# Designing a minibinder against sigma-70

The target is RNA polymerase subunit sigma-70 from Alphaproteobacteria, and the binder is a minibinder.

Target sequence: MRPVGAENRLALAAAAGDRAALASLLDAYYEPVHRMAWRWCGSADRAEDIAQDVCVKIAGGIRAFKGEAAFATWVWRITYNAALDHLRRASRLRPTPENEIMALIDTEAPSRETPESNAIDGDLWREVHALPPQQRDAVLLVYAEDMSHAEAATVMGITEKTVSWHLHTARKTLRNRLEAAE

Starting binder sequence: MSKEEKIYEYQRATVGGLLFIAGALKNKKKARKIIDAFLDAEDKSPYPIPEDLKQQLLEFKKKL

The predicted pose of the binder on its target:
């Protein structure tokens, strides 16, 4: 990724109408956006649909980029919202929720080729995806996407303290669920 | 991204999720068992866990 200052200058040029700047940014961000979309959607085909949708939204919304945050964070927020919208549409088709969420894990996942690996990975991600949405999203952004609390807060549109609270509550929810009979 | 890079990113994310879940538990024996089961299953997979991720899990388990 470019240094934040140089990338933000390129993004501000794109916001001012520089088509070559926009094309360069879209080319640089396609793979990272596709990778992030995987985290929520679980399918290479759906991740590609989300990545294409994000590129359209970047191009249509770039005039609104003011350089107040890192361009990468602005892109991650668009990607996060697009992924959530795609998850909502998938559940409207009345598949079992487990089938839709577990497809998130099976795609591009070589360790799921063994029965033991599939069971453990499936149980782990099932527990995360069973969390209330904001707790789930905080866990995915911070622990799966390796974001700081500050970055996750910007992506989710909440405060860093609220991210920390969601992570705290997620730990309590998991502990209660996994240790309740103990 | 290459196939190898996609596999690594999945493995890194799964280790991050595993550490979060294991770290949430008060029952240290159960936390250790979950990590051990994951490591055993991944040693048998066609794409074993890279050494850097394996060391993260082992260091976390040692501090439980």
């Amino acid at each position: 990724m470019r240094p934040v200052g140089a990338e933000n200058r390129l993004a501000l040029a794109a916001a001012a109408g520089d088509r070559a700047a926009l094309a360069s940014l879209l080319d640089a961000y396609y793979e990272p956006v596709h990778r992030m979309a995987w985290r929520w959607c679980g399918s290479a085909d759906r991740a590609e649909d989300i990545a294409q949708d994000v590129c359209v939204k970047i191009a249509g919304g770039i005039r609104a980029f003011k350089g107040e945050a890192a361009f990468a964070t602005w892109v991650w927020r668009i990607t996060y919202n697009a992924a959530l919208d795609h998850l909502r549409r998938a559940s409207r088709l009345r598949p079992t929720p487990e089938n839709e969420i577990m497809a998130l894990i099976d795609t591009e996942a070589p360790s799921r080729e063994t029965p033991e690996s599939n069971a453990i990975d499936g149980d782990l991600w099932r527990e995360v995806h069973a969390l209330p949405p904001q707790q789930r999203d905080a866990v995915l952004l911070v622990y799966a996407e390796d974001m700081s609390h500050a970055e996750a807060a910007t992506v989710m549109g909440i405060t860093e303290k609220t991210v920390s609270w969601h992570l705290h509550t997620a730990r309590k929810t998991l502990r209660n669920r996994l240790e309740a009979a103990e | 991204m290459s196939k190898e890079e996609k596999i690594y990113e999945y493995q890194r994310a799964t280790v991050g999720g595993l550490l979060f879940i294991a770290g949430a538990l008060k029952n240290k024996k159960k936390a250790r068992k979950i990590i051990d089961a994951f490591l055993d299953a991944e040693d048998k997979s066609p794409y074993p866990i890279p050494e850097d991720l394996k060391q993260q899990l082992l260091e976390f388990k040692k501090k439980l």

Every structure and every binding outcome below was computed from modeled complexes of target and binder; none was measured.

## The first half of the story: helix 1 against the target's helices

The first mutant carried F20L, in the binder's helix 1. It was predicted to bind far worse than the starting design, which stayed the running best. F20 had packed against the target's V139, Y143, A170, R171 and L174. With leucine the model settled on no trustworthy placement, so the new contacts can't be read. Leucine is smaller and lacks the aromatic ring, which probably left this mostly apolar site less well filled.

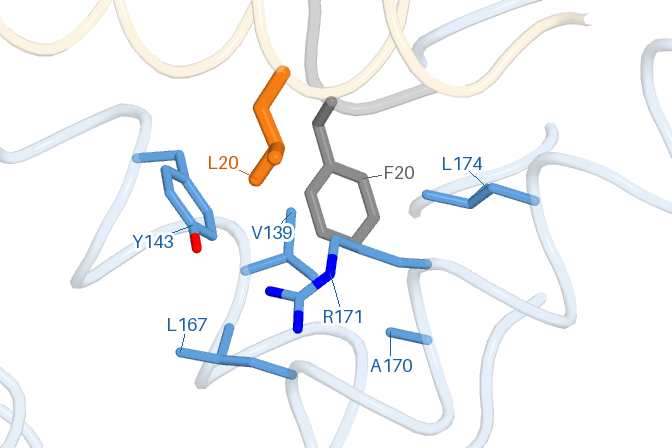
Close-up of F20L with the target's V139, Y143, L167, A170, R171 and L174; the old side chain is gray, the new one orange and the target's residues blue. These views use one predicted model apiece and draw its polar contacts as dashes; the text goes by what most predictions agree on, which may be fewer bonds.

The next mutant carried E9D, earlier in helix 1. Computed binding went up, and D9 was carried forward in the new running best. E9 had made only slight contact with the target's R35 and R39, whereas D9 formed salt bridges with both and packed on R35. Y10 also came to pack on the target's W38, and A13 on its W125. The negative charge was the same in both versions, so the shorter side chain may simply have suited this basic patch better.

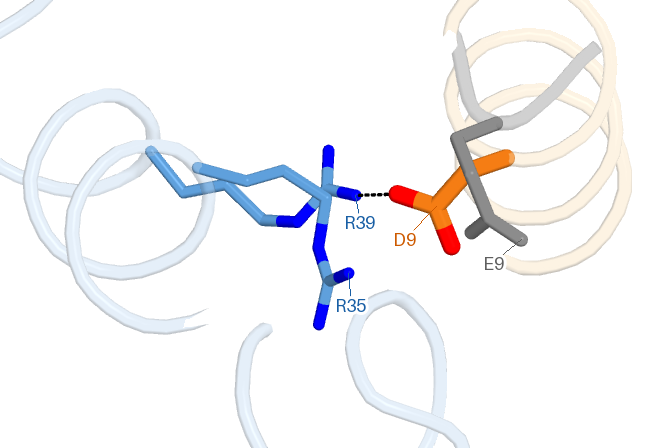
Close-up of E9D with the target's R35 and R39.

## The start of helix 2 and the face of helix 1 near D121

K30L changed a residue near the start of the binder's helix 2. The predicted effect was strongly negative, and the running best was kept. The K30 side chain had hydrogen-bonded to the backbone of the target's L178. No reliable pose emerged for the mutant, but leucine can neither form that hydrogen bond nor carry a charge, a likely reason for the drop.

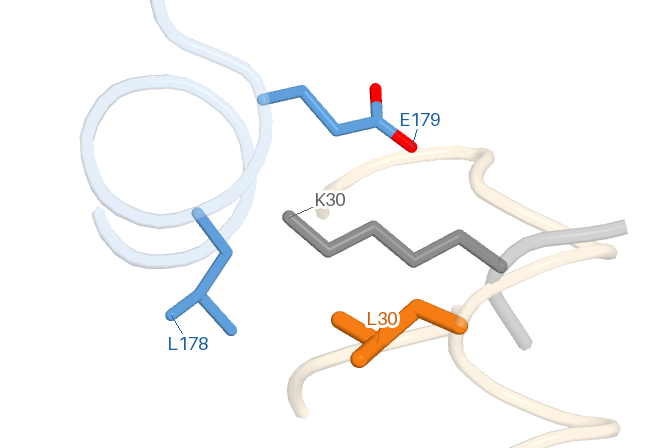
Close-up of K30L, laid onto the earlier design's pose, with the target's L178 and E179.

In helix 1, the substitution Y10V came next. It was predicted to be badly damaging, so Y10 stayed. That tyrosine had packed on the target's W38, I101 and I105 and hydrogen-bonded to its D121. The valine version had no dependable modeled interface to compare. Valine offers neither an aromatic ring nor a hydroxyl, and losing both probably mattered here.

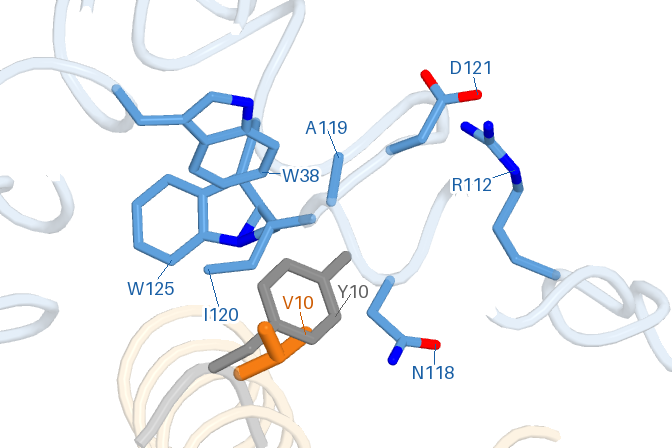
Close-up of Y10V with the target's W38, R112, N118, A119, I120, D121 and W125.

T14V altered another helix 1 residue, one turn further along. Computed binding went down by a large margin, and the running best was unchanged. T14 had only brushed against the target's D121, L124 and W125, and the mutant's placement was too uncertain to interpret. Valine is close to threonine in size but has no hydroxyl, so lost polarity may be to blame. Such light contacts, though, don't fully explain so large an effect.

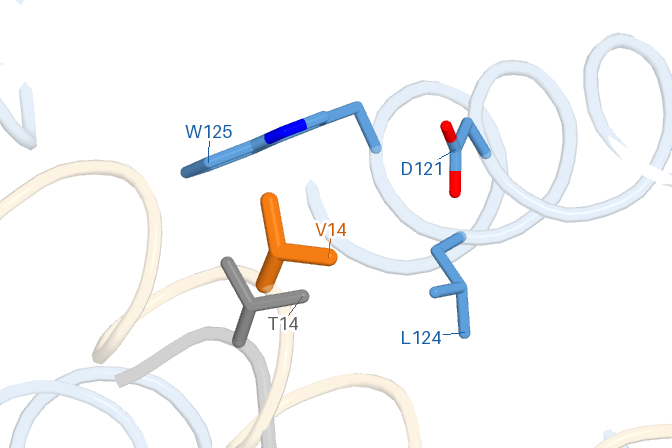
Close-up of T14V with the target's D121, L124 and W125.

## The loop between the helices

L25M fell in the loop that joins the binder's two helices. This mutant was predicted to bind far worse, and L25 was retained. The leucine had packed on the target's L178 and E179; where the methionine would sit could not be modeled with confidence. Both side chains are apolar and similar in size, so the contacts don't explain why the predicted loss was so large.

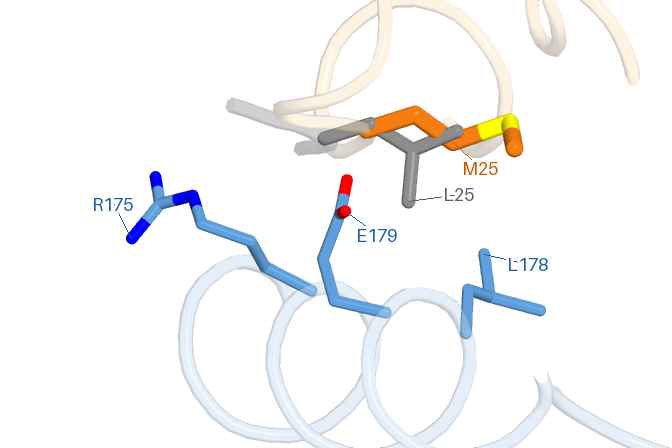
Close-up of L25M with the target's R175, L178 and E179.

Two residues along the same loop, N27Y was tested. It was predicted to be highly damaging, and the running best stood. N27 had packed on the target's E179 and hydrogen-bonded to it through its own backbone. The tyrosine mutant gave no pose worth reading. Any residue there has a backbone that could in principle make that bond, so the much greater bulk of tyrosine is the more likely source of trouble.

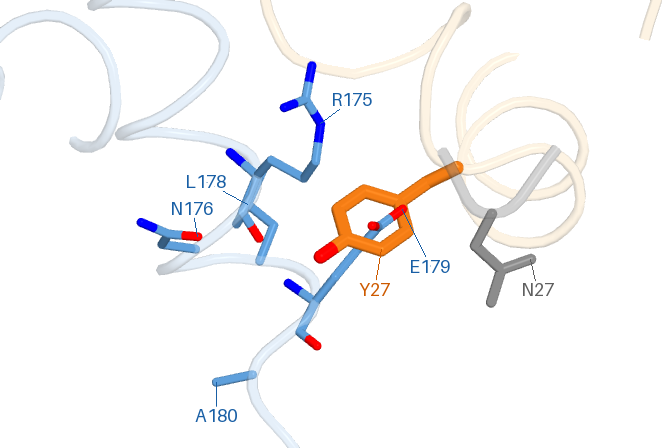
Close-up of N27Y, laid onto the earlier design's pose, with the target's R175, N176, L178, E179 and A180.

## The small residues of helix 1

A13V enlarged a small residue in helix 1. Its predicted effect was heavily negative, and A13 was kept. The alanine had packed on the target's W125 and A144, but the model could not place the valine version convincingly. Since both residues are apolar, the added size is the plainest suspect, perhaps because there was little room to spare.

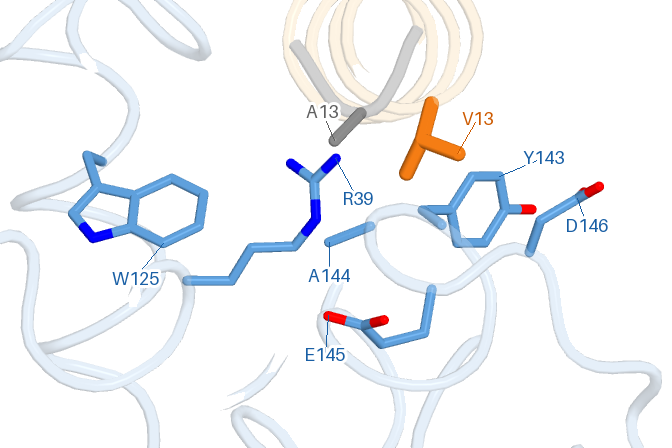
Close-up of A13V with the target's R39, W125, Y143, A144, E145 and D146.

G17D, one turn on, put an acid where there had been no side chain at all. The mutant was predicted to bind far worse, leaving the running best in place. G17 had lain close to the target's L124 and Y143 with little real contact. No firm pose was available for the aspartate. A charged group facing a largely apolar surface was probably poorly accommodated.

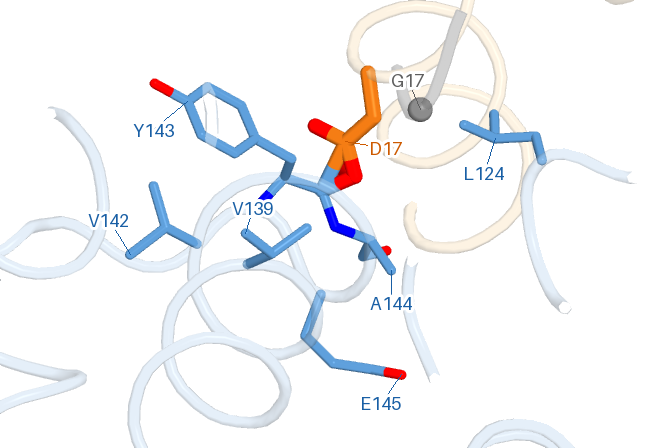
Close-up of G17D with the target's L124, V139, V142, Y143, A144 and E145.

## Helix 2 opposite D121

E42W replaced an acid in the binder's helix 2 with a large aromatic residue. It was predicted to be advantageous, and W42 joined D9 in the new running best. E42 had sat near the target's D121, with like charges facing each other. W42 instead packed on D121 and hydrogen-bonded to it. Elsewhere, T14 gained a hydrogen bond to the target's W125, and F38 now packed on D121 and L124. Removing the like charge while adding aromatic surface probably accounts for much of the gain.

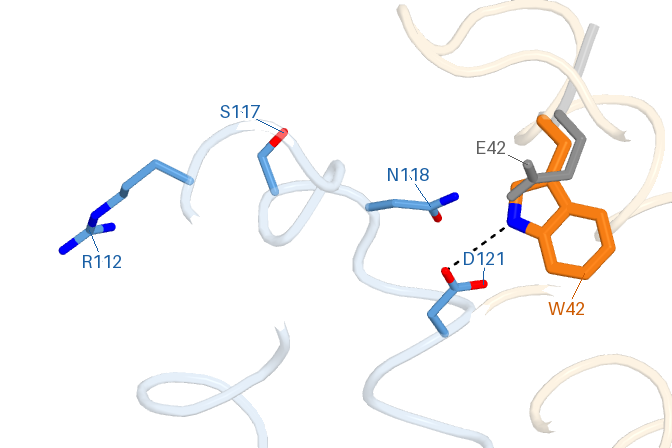
Close-up of E42W with the target's R112, S117, N118 and D121.

## Apolar and aromatic positions of helix 1

F20M returned to the phenylalanine site. Computed binding again went down sharply, and F20 remained. The phenylalanine had packed on the target's V139, Y143, L167, A170, R171 and L174; the methionine kept only V139, Y143 and R171. Y10 and I21 picked up some new packing, but A24 lost its backbone hydrogen bond to R175, L25 its packing on L178, and F38 its packing on I120. As with leucine, the missing aromatic ring is the likeliest common cause.

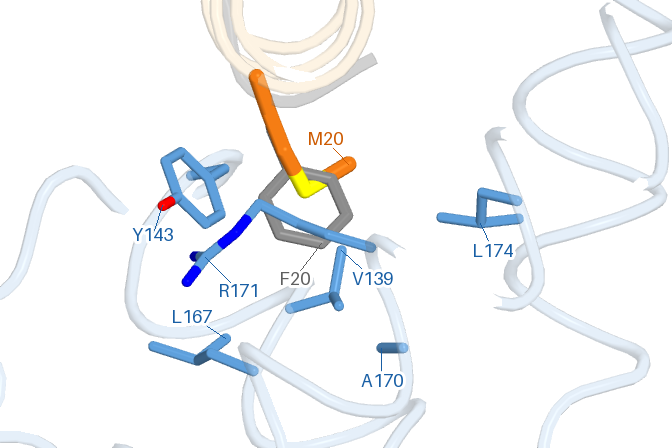
Close-up of F20M with the target's V139, Y143, L167, A170, R171 and L174.

I7L exchanged one apolar side chain for another of the same size near the beginning of helix 1. The swap was predicted to be very harmful, and the running best did not change. I7 had made no steady contact with the target, while L7 packed on I105. Yet Y10 lost its hydrogen bond to D121, T14 its hydrogen bond to W125, and F38 its packing on D121. Those losses may outweigh the local gain, though why so mild a change should cause them is unclear.

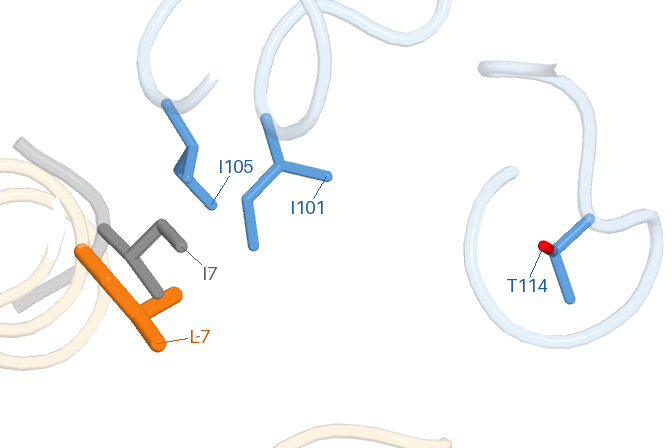
Close-up of I7L with the target's I101, I105 and T114.

Y10M then tested a flexible apolar side chain at position 10. It was predicted to bind far worse, and the tyrosine was kept once more. In the running best, Y10 had packed on the target's P110 and D121 and hydrogen-bonded to D121. M10 packed on W38, E108, A109 and P110, but the bond to D121 was gone, as was the one between T14 and W125. Methionine, like valine, lacks the tyrosine's ring and hydroxyl, so broad packing alone was probably not enough.

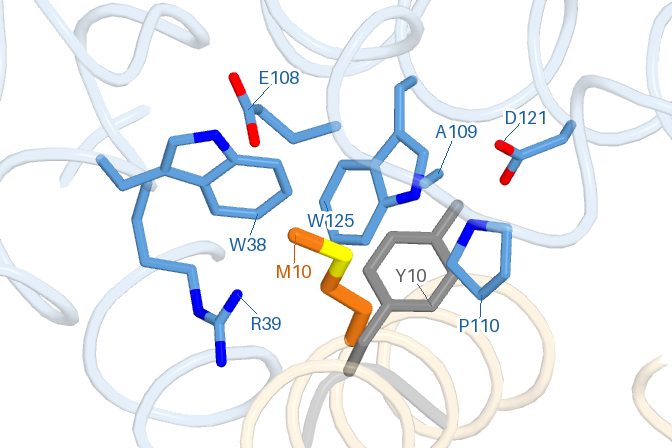
Close-up of Y10M with the target's W38, R39, E108, A109, P110, D121 and W125.

## The second half of helix 1

A24D placed an acid near the end of helix 1, close to two target arginines. Even so, the predicted effect was strongly negative, and A24 stayed. The alanine had packed on R171 and hydrogen-bonded to R175 through its backbone. D24 formed salt bridges with both arginines, but the whole pose shifted. K3 and I7 found new partners, while I21 lost its packing on L124 and L25 its packing on L178. The added charge may have been paid for with apolar contact.

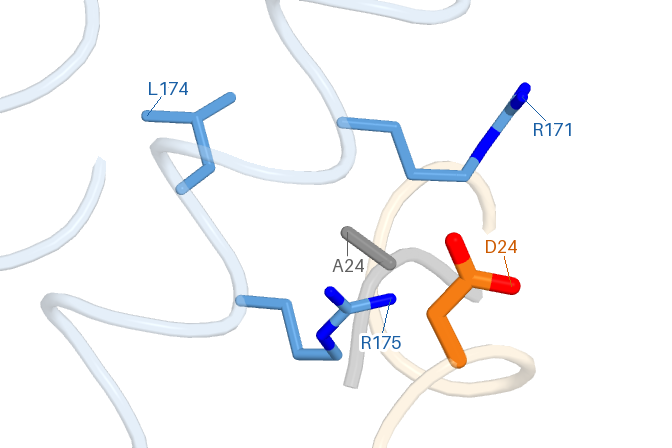
Close-up of A24D with the target's R171, L174 and R175.

G17I put a bulky apolar side chain at the glycine position. This mutant was predicted to bind better, and I17 was carried forward alongside D9 and W42. Where G17 had scarcely met the target, I17 packed on L124, W125, V128 and A144. T14 gained packing on D121, while F38 lost its own there. An apolar side chain probably suits this apolar surface, in contrast to the charged aspartate tried earlier.

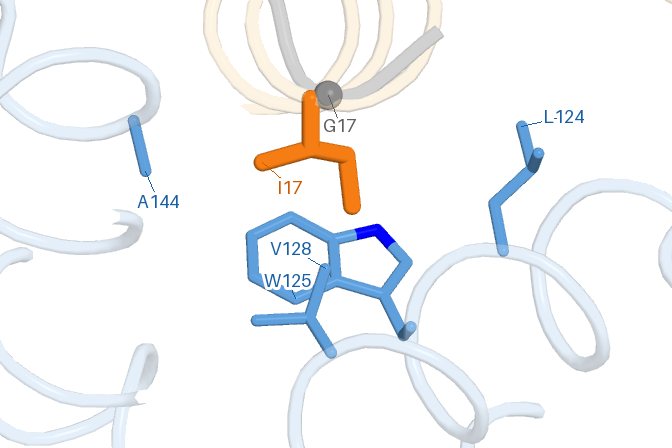
Close-up of G17I with the target's L124, W125, V128 and A144.

A24E set a longer acid at position 24. It was predicted to be severely damaging, and the running best was left as it was. E24 packed on R171 and made a salt bridge with it, but the backbone hydrogen bond to R175 disappeared, as it had with aspartate. I21 gained packing on L174 and L178, whereas K3 lost its salt bridge with D106 and Y10 its packing on I105. A larger, charged side chain again seems a poor trade for the small alanine.

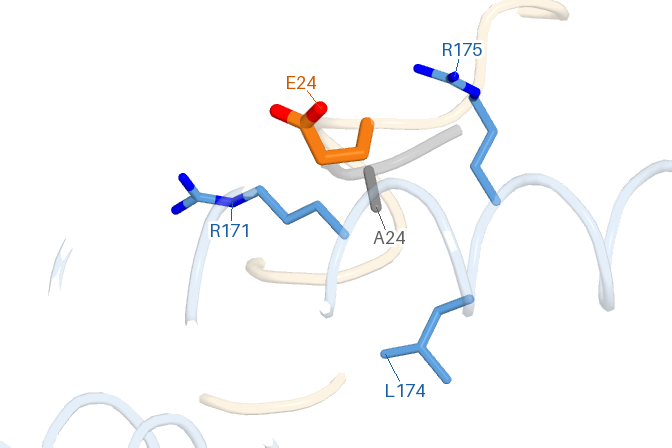
Close-up of A24E with the target's R171, L174 and R175.

## The finished interface

The overall best design was therefore the one carrying E9D, E42W and G17I. It was predicted to bind far better than the starting design, with a confidently modeled interface.

Final binder sequence: MSKEEKIYDYQRATVGILLFIAGALKNKKKARKIIDAFLDAWDKSPYPIPEDLKQQLLEFKKKL

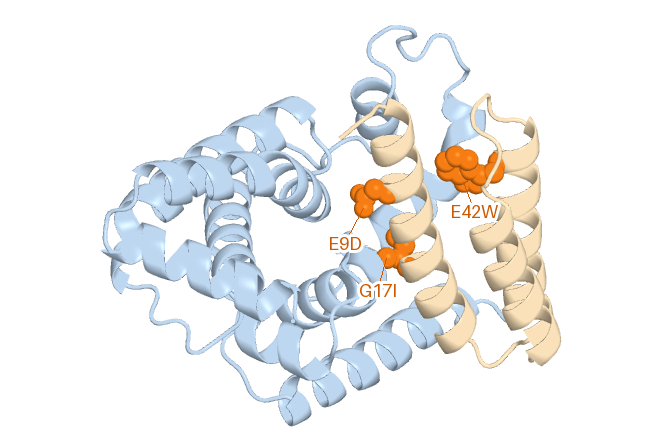
The whole final complex, with the target pale blue, the binder pale orange and the side chains that differ from the start shown as orange spheres.

## What this target wants from a binder

The predictions favor a binder whose helix 1 carries most of the interface. At position 20 they favor phenylalanine, set among the target's V139, Y143, L167, A170, R171 and L174; neither leucine nor methionine was an adequate substitute. At position 10 they favor tyrosine, which combines aromatic packing with a hydrogen bond to D121. At position 17 they favor apolar bulk against L124, W125, V128 and A144, and disfavor an acid.

Charge has to be placed with care. A short acid at position 9 is favored beside R35 and R39, yet acids at position 24 were predicted to be damaging despite reaching R171, and in one case R175 too. A salt bridge is therefore no guarantee of better predicted binding. Near D121, the predictions favor tryptophan over glutamate at position 42, and a lysine at position 30 is favored over leucine for its polar contact with L178.

Small residues look best left small at positions 13 and 24, although at 24 only acids were tried, so size and charge can't be separated. Keeping T14, L25, N27 and I7 is also favored, but each was tested with a single replacement, and the contacts explain the results for L25 and I7 poorly. Those positions call for caution rather than a firm rule.